# A minibinder sheet against a response regulator receiver

The starting design is a 67-residue minibinder that lays a five-stranded sheet across the helices and loops of a response regulator receiver from Verrucomicrobiota. All structures and binding outcomes here are computed, and none has been tested experimentally.

Target: MAKILIADDEESVLEVVKRILAVDGHEVIEARDGEEAIRKIRTEKPAVALIDLFMPRKEGLETIMQLRKTCPELKIIAVSGGNPTHGMSFLEMATRLGAHRTMAKPFSMEDLRSTIAELLAEGA

Starting binder: MKPLKVSEVEDEDYKMKVYYYPRSLYEKLEKIFKELGLGIVSKIDEKTYLALSKDKEEARVIIVTKK

Here is the predicted structure of the unmutated complex.
């Protein structure tokens, strides 16, 4: 059981993630943009954050870089709703900028749960 | 074309600059990227990446430079 933050402006994504993570008894903290995510991470100090790359008011890649700088113990999963048909994807850039894992939407329940379990074990 | 704001973040390995535009300009920015032969994420030289993103409210041009 751990405290997990999800930053996404889509209510349906937030609800799905909450339901998936409740299976393992995780506490879920929601944020709807990158600035809200940063504020809540600083106060709630979650072990893992899922950061959607396409949120308003603060760019997702910018958010990841800032979190890596200010919260180095936080494990970051970068999340994207799809890949471009050309060039380097946003998920690949997120990895370069310090995300510990990447996931494309829609989520597999098993993949999300196992990815979080892996990251929590690394922090132990 | 004048951005609504510009933000910067920098760590040991990278510098990032983000230009924020109204969402209504995304299609114009996308056309410019296509005319330049750029995808939505492109490595334009050994150290520099350009990216174009959007959400419901904004379009963003992102420049990442490797130190």
């Amino acid at each position: 059981m751990a405290k997990i933050l999800i930053a996404d402006d889509e209510e349906s994504v937030l609800e799905v993630v909450k339901r998936i993570l409740a299976v393992d008894g995780h506490e879920v903290i929601e944020a709807r943009d990158g600035e809200e995510a940063i504020r809540k991470i600083r106060t709630e100090k979650p072990a893992v954050a899922l950061i959607d790359l396409f949120m308003p008011r603060k760019e997702g890649l910018e958010t990841i870089m800032q979190l890596r700088k200010t919260c180095p113990e936080l494990k970051i999963i970068a999340v994207s709703g799809g890949n471009p048909t050309h060039g380097m994807s946003f998920l690949e850039m997120a990895t370069r900028l310090g995300a510990h894992r990447t996931m494309a939407k829609p989520f597999s329940m098993e993949d999300l749960r196992s990815t979080i379990a892996e990251l929590l074990a690394e922090g132990a | 074309m004048k951005p609504l704001k510009v933000s910067e973040v920098e760590d040991e390995d990278y510098k990032m600059k983000v230009y924020y535009y109204p969402r209504s300009l995304y299609e114009k920015l996308e056309k410019i990227f296509k005319e330049l032969g750029l995808g939505i994420v492109s490595k334009i030289d050994e150290k520099t990446y350009l990216a174009l993103s959007k959400d419901k409210e904004e379009a963003r041009v992102i420049i990442v430079t490797k130190k």

The binder's first two strands cover target Glu62 and Met65. Its Ile40, Val41 and Ala51 gather around target Phe90, while its residues 55 to 60 follow the target loop from Met55 to Glu59. Each candidate is built on and compared with the reference, the best design so far.

## The face of the sheet

Following V18H and V41T, predicted affinity falls sharply from that of the starting design. Val18 lies against target Glu59 and Glu62, and Val41 against target Met88, Ser89 and Phe90. The candidate has no reliable bound arrangement, so either polar replacement could be responsible.

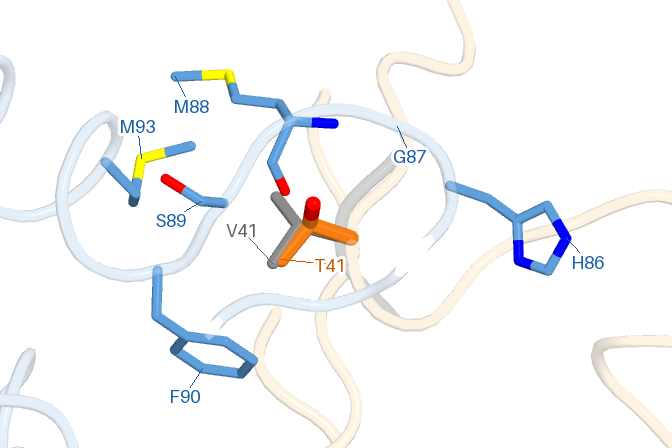
V41T overlaid on the earlier pose near target Met88, Ser89 and Phe90, with the old side chain gray, the new one orange and target residues blue. Dashes in these pictures mark polar contacts in a single prediction; the text goes by what most predictions agree on, which may be fewer bonds.

The takeaway for V18F with Y20F is that modelled binding deteriorates badly. The binder can no longer be placed with confidence. Tyr20 had hydrogen-bonded to target Glu62 and the Glu59 backbone, so losing its hydroxyl may matter, as may crowding at binder position 18.

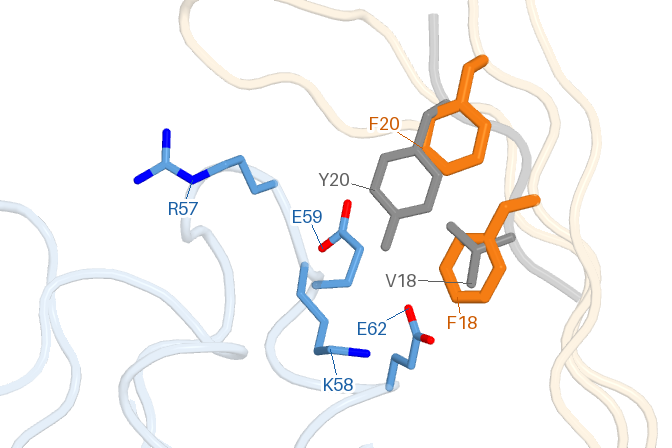
V18F and Y20F beside target Lys58, Glu59 and Glu62.

With Y49W and S53T, the predicted interaction is undermined. Trp49 keeps target Met93 and Arg96 but loses Met88. Thr53 retains serine's contacts with target Phe54 and Phe90, while binder Ile62 loses Phe90. The extra bulk seems to fit this hydrophobic patch less well.

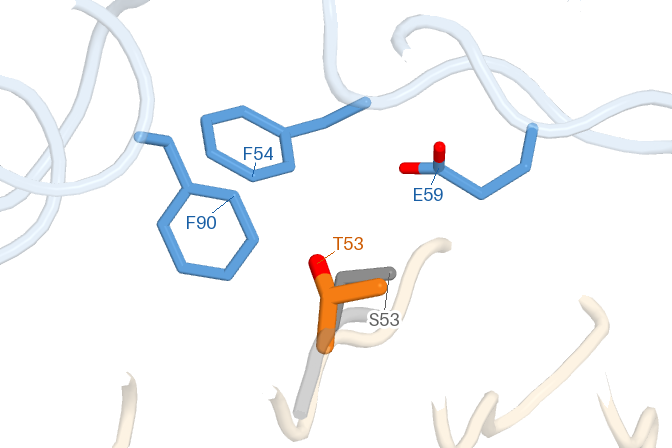
S53T near target Phe54, Glu59 and Phe90.

## The first strands and the flanking loops

Relative to the reference, V9F with D11T seems to favor complex formation in the model, and this candidate becomes the reference. Phe9 keeps valine's contacts with target Glu62, Met65 and Gln66 and also reaches Lys69. Thr11 stays on target Met65, where an uncharged side chain may suit better than aspartate. Neither mutation can be credited alone, and the gain comes despite binder Tyr14 losing target Met65, and binder Val18 and Tyr20 losing target Glu62.

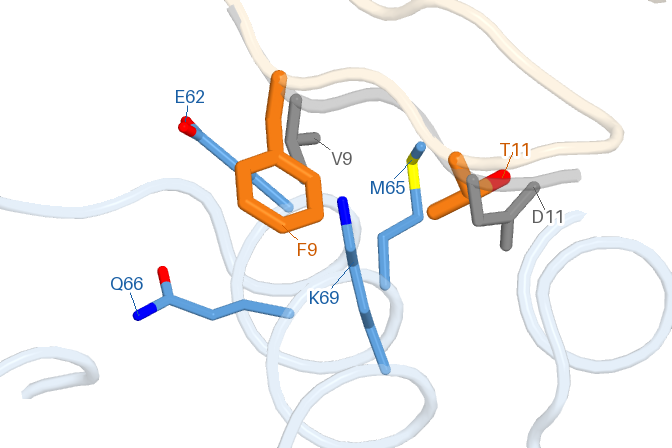
V9F and D11T along target Glu62, Met65, Gln66 and Lys69.

If the binder takes on K5Q and M16I, its engagement is expected to be severely impaired. In the reference, Lys5 hydrogen-bonds to the target Arg57 backbone, and Met16 rests on target Leu61, Glu62 and Met65. A branched isoleucine may fit poorly where flexible methionine sat, though there is no dependable complex to inspect.

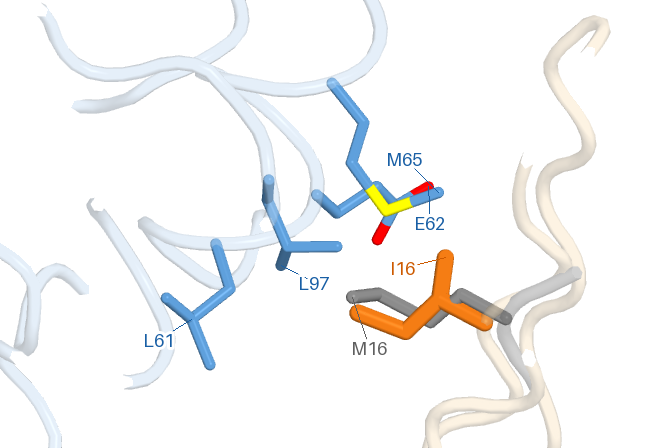
M16I among target Leu61, Glu62, Met65 and Leu97.

The S7T, G39N and D55S candidate is predicted to bind more strongly, and all three mutations carry forward. Thr7 preserves the hydrogen bond to target Glu62, and Asn39 grazes target His86 and Gly87, where glycine made no lasting contact. Ser55 sits on target Met55 and Pro56 as aspartate did, without the charge. Binder Arg60 also gains a hydrogen bond to the target Leu53 backbone, which suggests a better-seated loop.

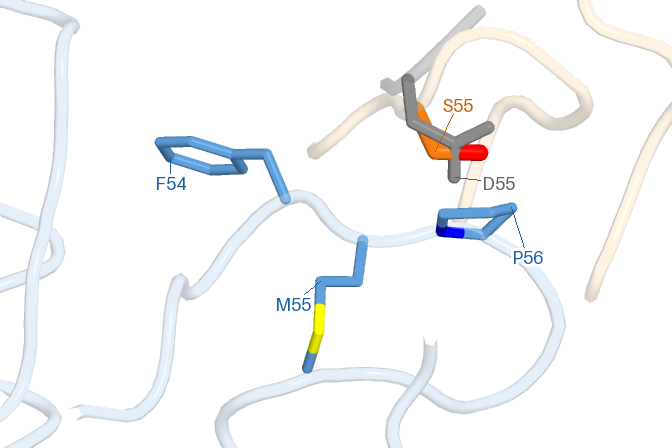
D55S beside target Phe54, Met55 and Pro56.

## Along the target loop and the adjoining helix

Following F9V and R60Y, predicted affinity is roughly maintained, and the reference stays. Val9 gives up target Glu62 and Lys69. Tyr60 keeps the hydrogen bond to the target Met55 backbone and still lies on Glu59, but loses arginine's Leu53 bond and Glu59 salt bridge. Renewed packing by binder Tyr14, Val18 and Tyr20 may compensate.

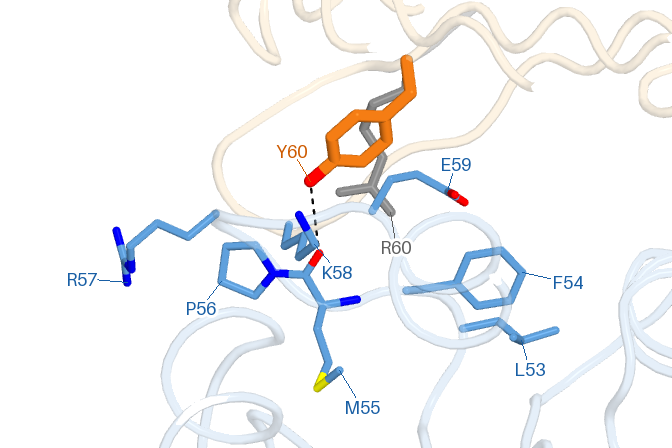
R60Y against the target loop from Leu53 to Glu59.

For S55E with R60Y, the upshot is that computed binding deteriorates steeply, and no convincing complex emerges. Since Tyr60 was tolerated alongside F9V, suspicion falls on Glu55. A long acidic side chain may not fit where serine meets target Met55 and Pro56.

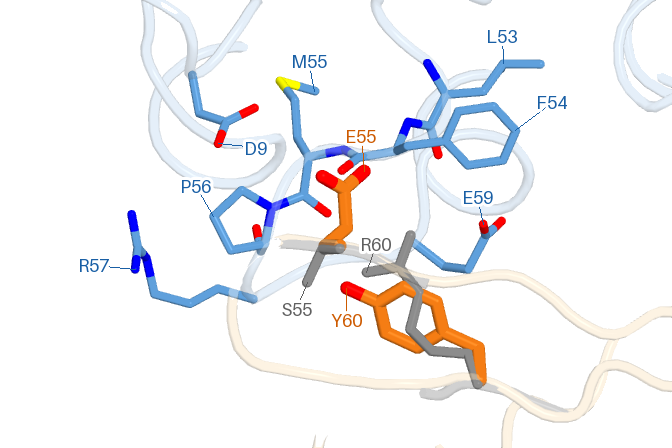
R60Y and S55E overlaid on the earlier pose near target Asp9, Met55, Pro56 and Glu59.

Owing to F9W and E10Q, the modelled interaction is weakened. Trp9 holds target Gln66 and Lys69 but leaves Glu62 and Met65, perhaps because the larger ring sits less well along the helix. Gln10 only brushes target Lys69, as glutamate did, and adds a faint contact with Met65.

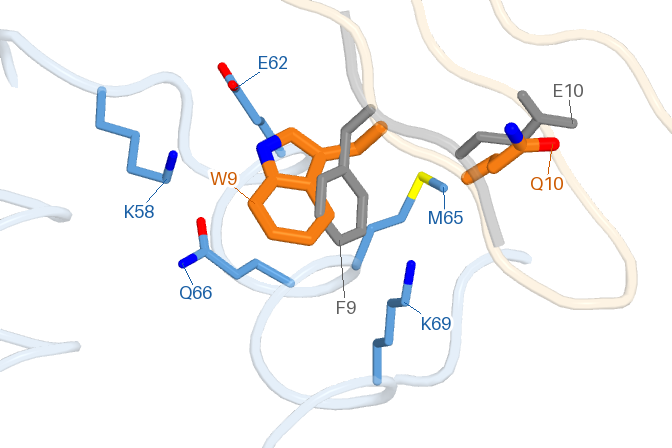
F9W and E10Q by target Glu62, Met65, Gln66 and Lys69.

Against the reference, V18H with S53K is predicted to strongly disfavor complex formation. The binder's placement becomes uncertain. Ser53 had fitted against target Phe54 and Phe90 while hydrogen-bonding to Glu59, a site that may be too tight for lysine. His18, replacing the valine on target Glu59, is also suspect because it appeared in an earlier large loss.

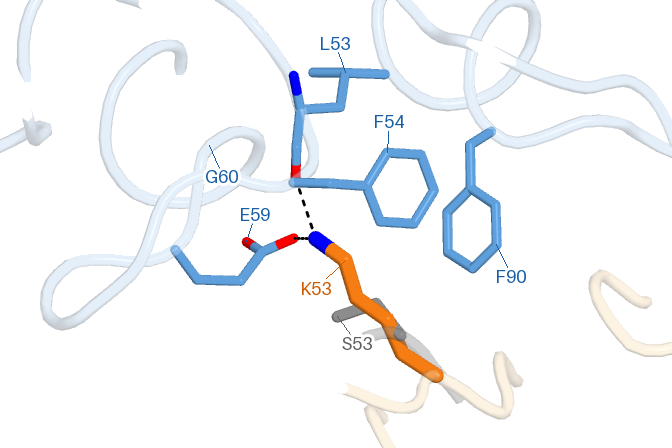
S53K among target Phe54, Glu59 and Phe90.

With K5R and E58I in place, predicted engagement is greatly impaired. Arg5 keeps lysine's bond to the target Arg57 backbone, whereas Ile58 loses both glutamate's bond to that backbone and its packing on Pro56. The disturbance seems to spread, as binder Ser53 loses its bond to target Glu59, binder Ser55 leaves Pro56, and binder Lys56 loses a salt bridge to target Asp9.

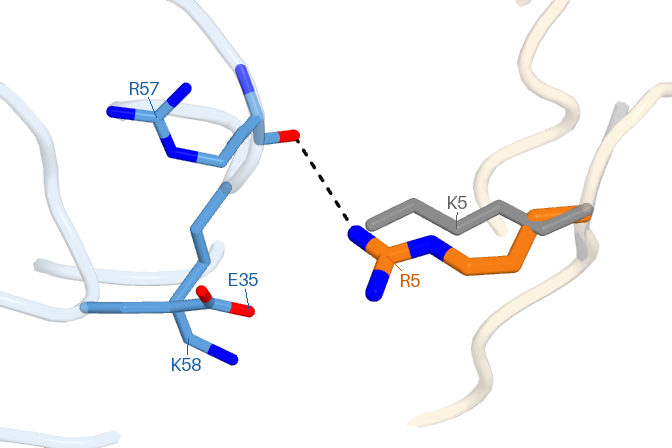
K5R near target Glu35, Arg57 and Lys58.

The N39G, E57Q and V64Y candidate is expected to bind far less strongly. Gln57 remains on target Pro56 but cannot keep the salt bridge to Arg57, and binder Arg60 loses its bridge to target Glu59. Gly39 drops the light contact with target His86 and Gly87. Tyr64 packs more fully than valine on target Met93 and Leu97, apparently without making up for the lost charge pairs.

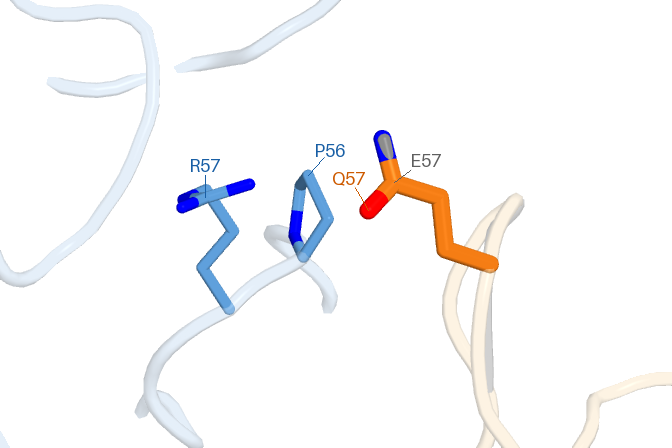
E57Q beside target Pro56 and Arg57.

After E10T and R60V, computed affinity decreases markedly. Thr10 turns a glancing contact with target Lys69 into a backbone hydrogen bond. Val60 still touches target Glu59, but can neither pair with its charge nor bond to the Leu53 and Met55 backbones. Binder Ser53 and Lys56 lose polar contacts too. The tolerated Tyr60 kept the Met55 bond, which suggests that this position needs a long hydrogen-bond donor.

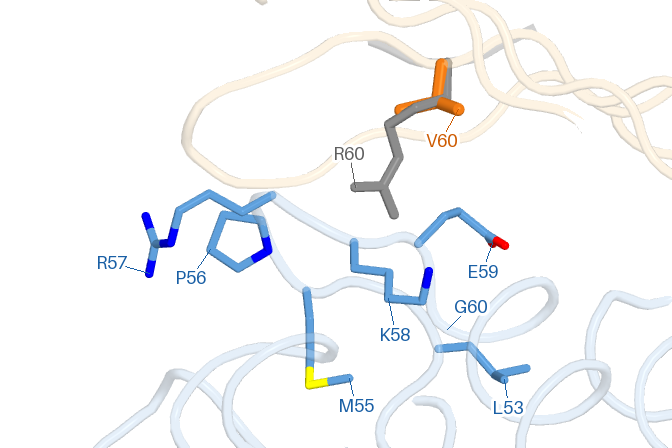
R60V facing target Leu53, Met55 and Glu59.

## Around target Met65 and the rim of the interface

For K5Q with T11S, predicted binding holds about steady, and the reference is unchanged. Gln5 lets go of the target Arg57 backbone, and Ser11 only skims target Met65, where threonine packed. Those contacts look dispensable here, which points to M16I as the likelier cause of the earlier loss with K5Q.

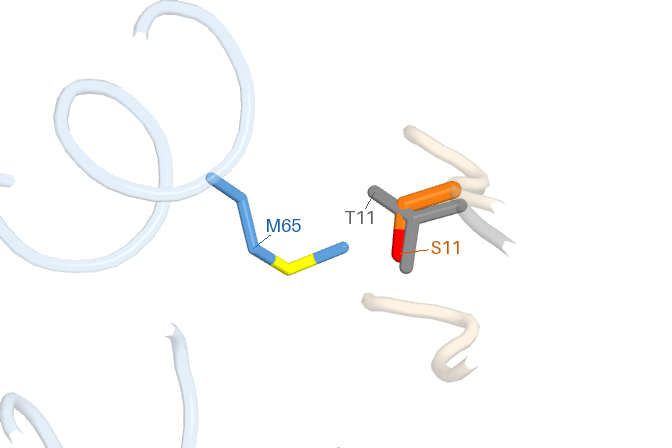
T11S next to target Met65.

With F9H, Y14E and K54E, the modelled interaction is badly undermined. His9 hydrogen-bonds to target Glu62 and keeps Met65, but loses Gln66 and Lys69. Glu14 trades tyrosine's packing on target Arg96 and Leu97 for a salt bridge to Arg96, while binder residue 54 scarcely meets target Phe54 in either form. The new polar bonds seem a poor exchange for the lost packing.

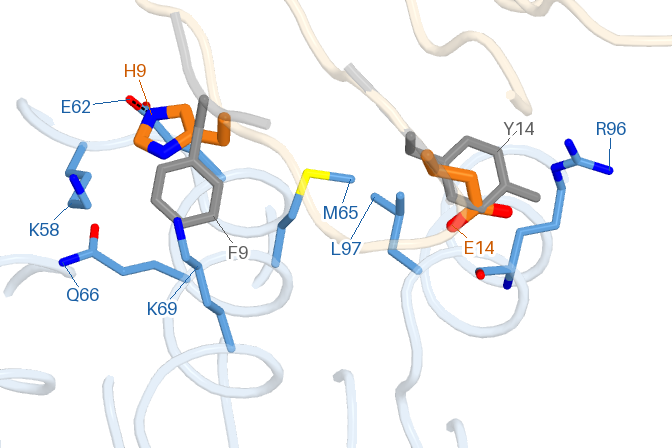
F9H and Y14E with target Glu62, Met65, Arg96 and Leu97.

Relative to the reference, Y14Q, N39Q and E58Q together heavily disfavor the predicted complex. Gln14 shifts from target Arg96 and Leu97 to Met65, and Gln39 loses touch with target His86 and Gly87. Gln58 keeps the bond to the target Arg57 backbone but packs against Arg57 instead of Pro56. Binder Lys5 and Arg60 also lose backbone bonds to target Arg57 and Leu53 respectively, so no single cause stands out.

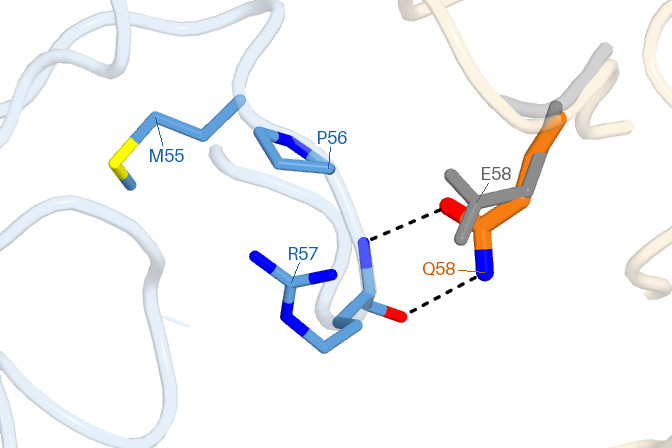
E58Q alongside target Met55, Pro56 and Arg57.

If the binder takes on F9V and I62L, its engagement is expected to be enhanced, and this candidate becomes the reference. Leu62 keeps isoleucine's contact with target Glu59 and adds hydrophobic Leu61. Val9 gives up only target Lys69, while binder Tyr14 regains target Met65, and binder Val18 and Tyr20 regain target Glu62. This fuller fit may outweigh binder Arg60 losing its bond to target Leu53 and its bridge to Glu59.

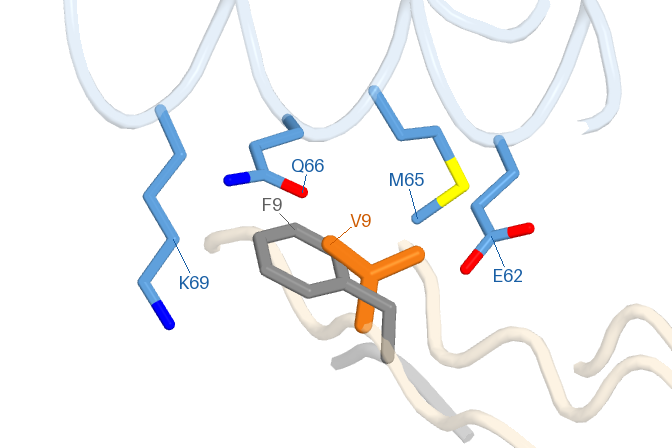
F9V over target Glu62, Met65, Gln66 and Lys69.

The K5L and Y20N candidate is predicted to bind less strongly. Leu5 forfeits lysine's bond to the target Arg57 backbone and the salt bridge it makes to target Glu35 in this reference. Asn20, presumably too short, loses tyrosine's hydrogen bonds to target Glu59 and Glu62.

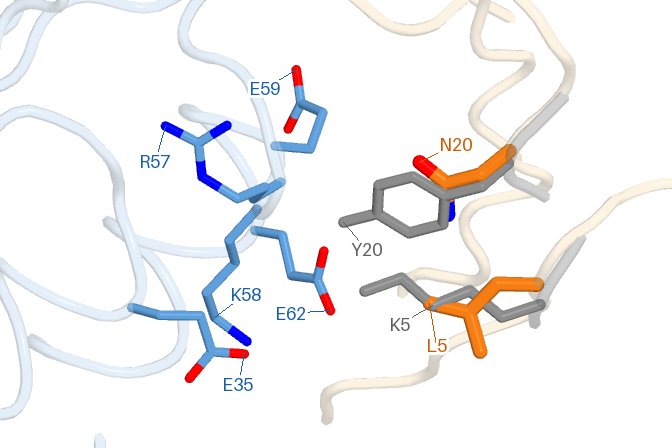
Y20N and K5L near target Glu35, Arg57, Glu59 and Glu62.

## The whole interface

The best design is the F9V and I62L candidate, predicted to bind far better than the start through a confidently modelled interface. It carries S7T, D11T, G39N, D55S and I62L, with position 9 back at valine.

Final binder: MKPLKVTEVETEDYKMKVYYYPRSLYEKLEKIFKELGLNIVSKIDEKTYLALSKSKEEARVLIVTKK

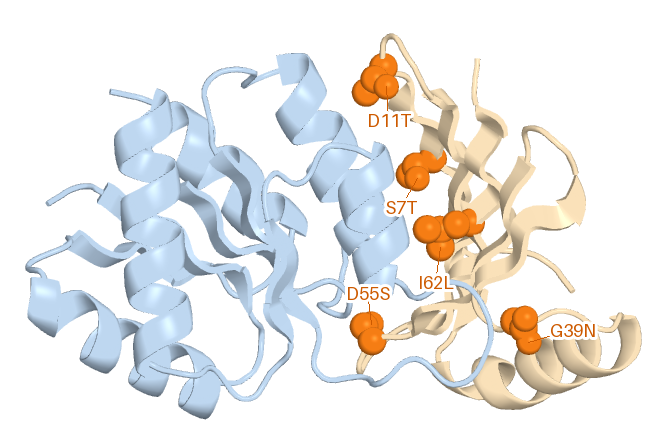
The final complex, with the target pale blue, the binder pale orange and side chains that differ from the start as orange spheres.

Along the target loop from Met55 to Glu59, the predictions favor well-placed polar groups. On the binder, that means glutamates at 57 and 58 for target Arg57 and its backbone, a long donor such as arginine at 60, tyrosine at 20, and small serines at 53 and 55.

Over the target helices they favor close packing. Binder Val9, Thr11, Tyr14, Met16, Val18 and Leu62 cover the surface around target Leu61, Glu62 and Met65, while binder Val41 and Tyr49 cover the patch formed by target Met88, Phe90 and Met93. Binder position 9 also accepts phenylalanine.

The predictions argue against enlarging binder positions 18, 53 and 55, placing tryptophan at 9 or 49, branching at 16, removing the rings at 14 and 20, or stripping the polar contacts from 57, 58 and 60. Because the mutations always came in groups, each of these preferences remains an inference.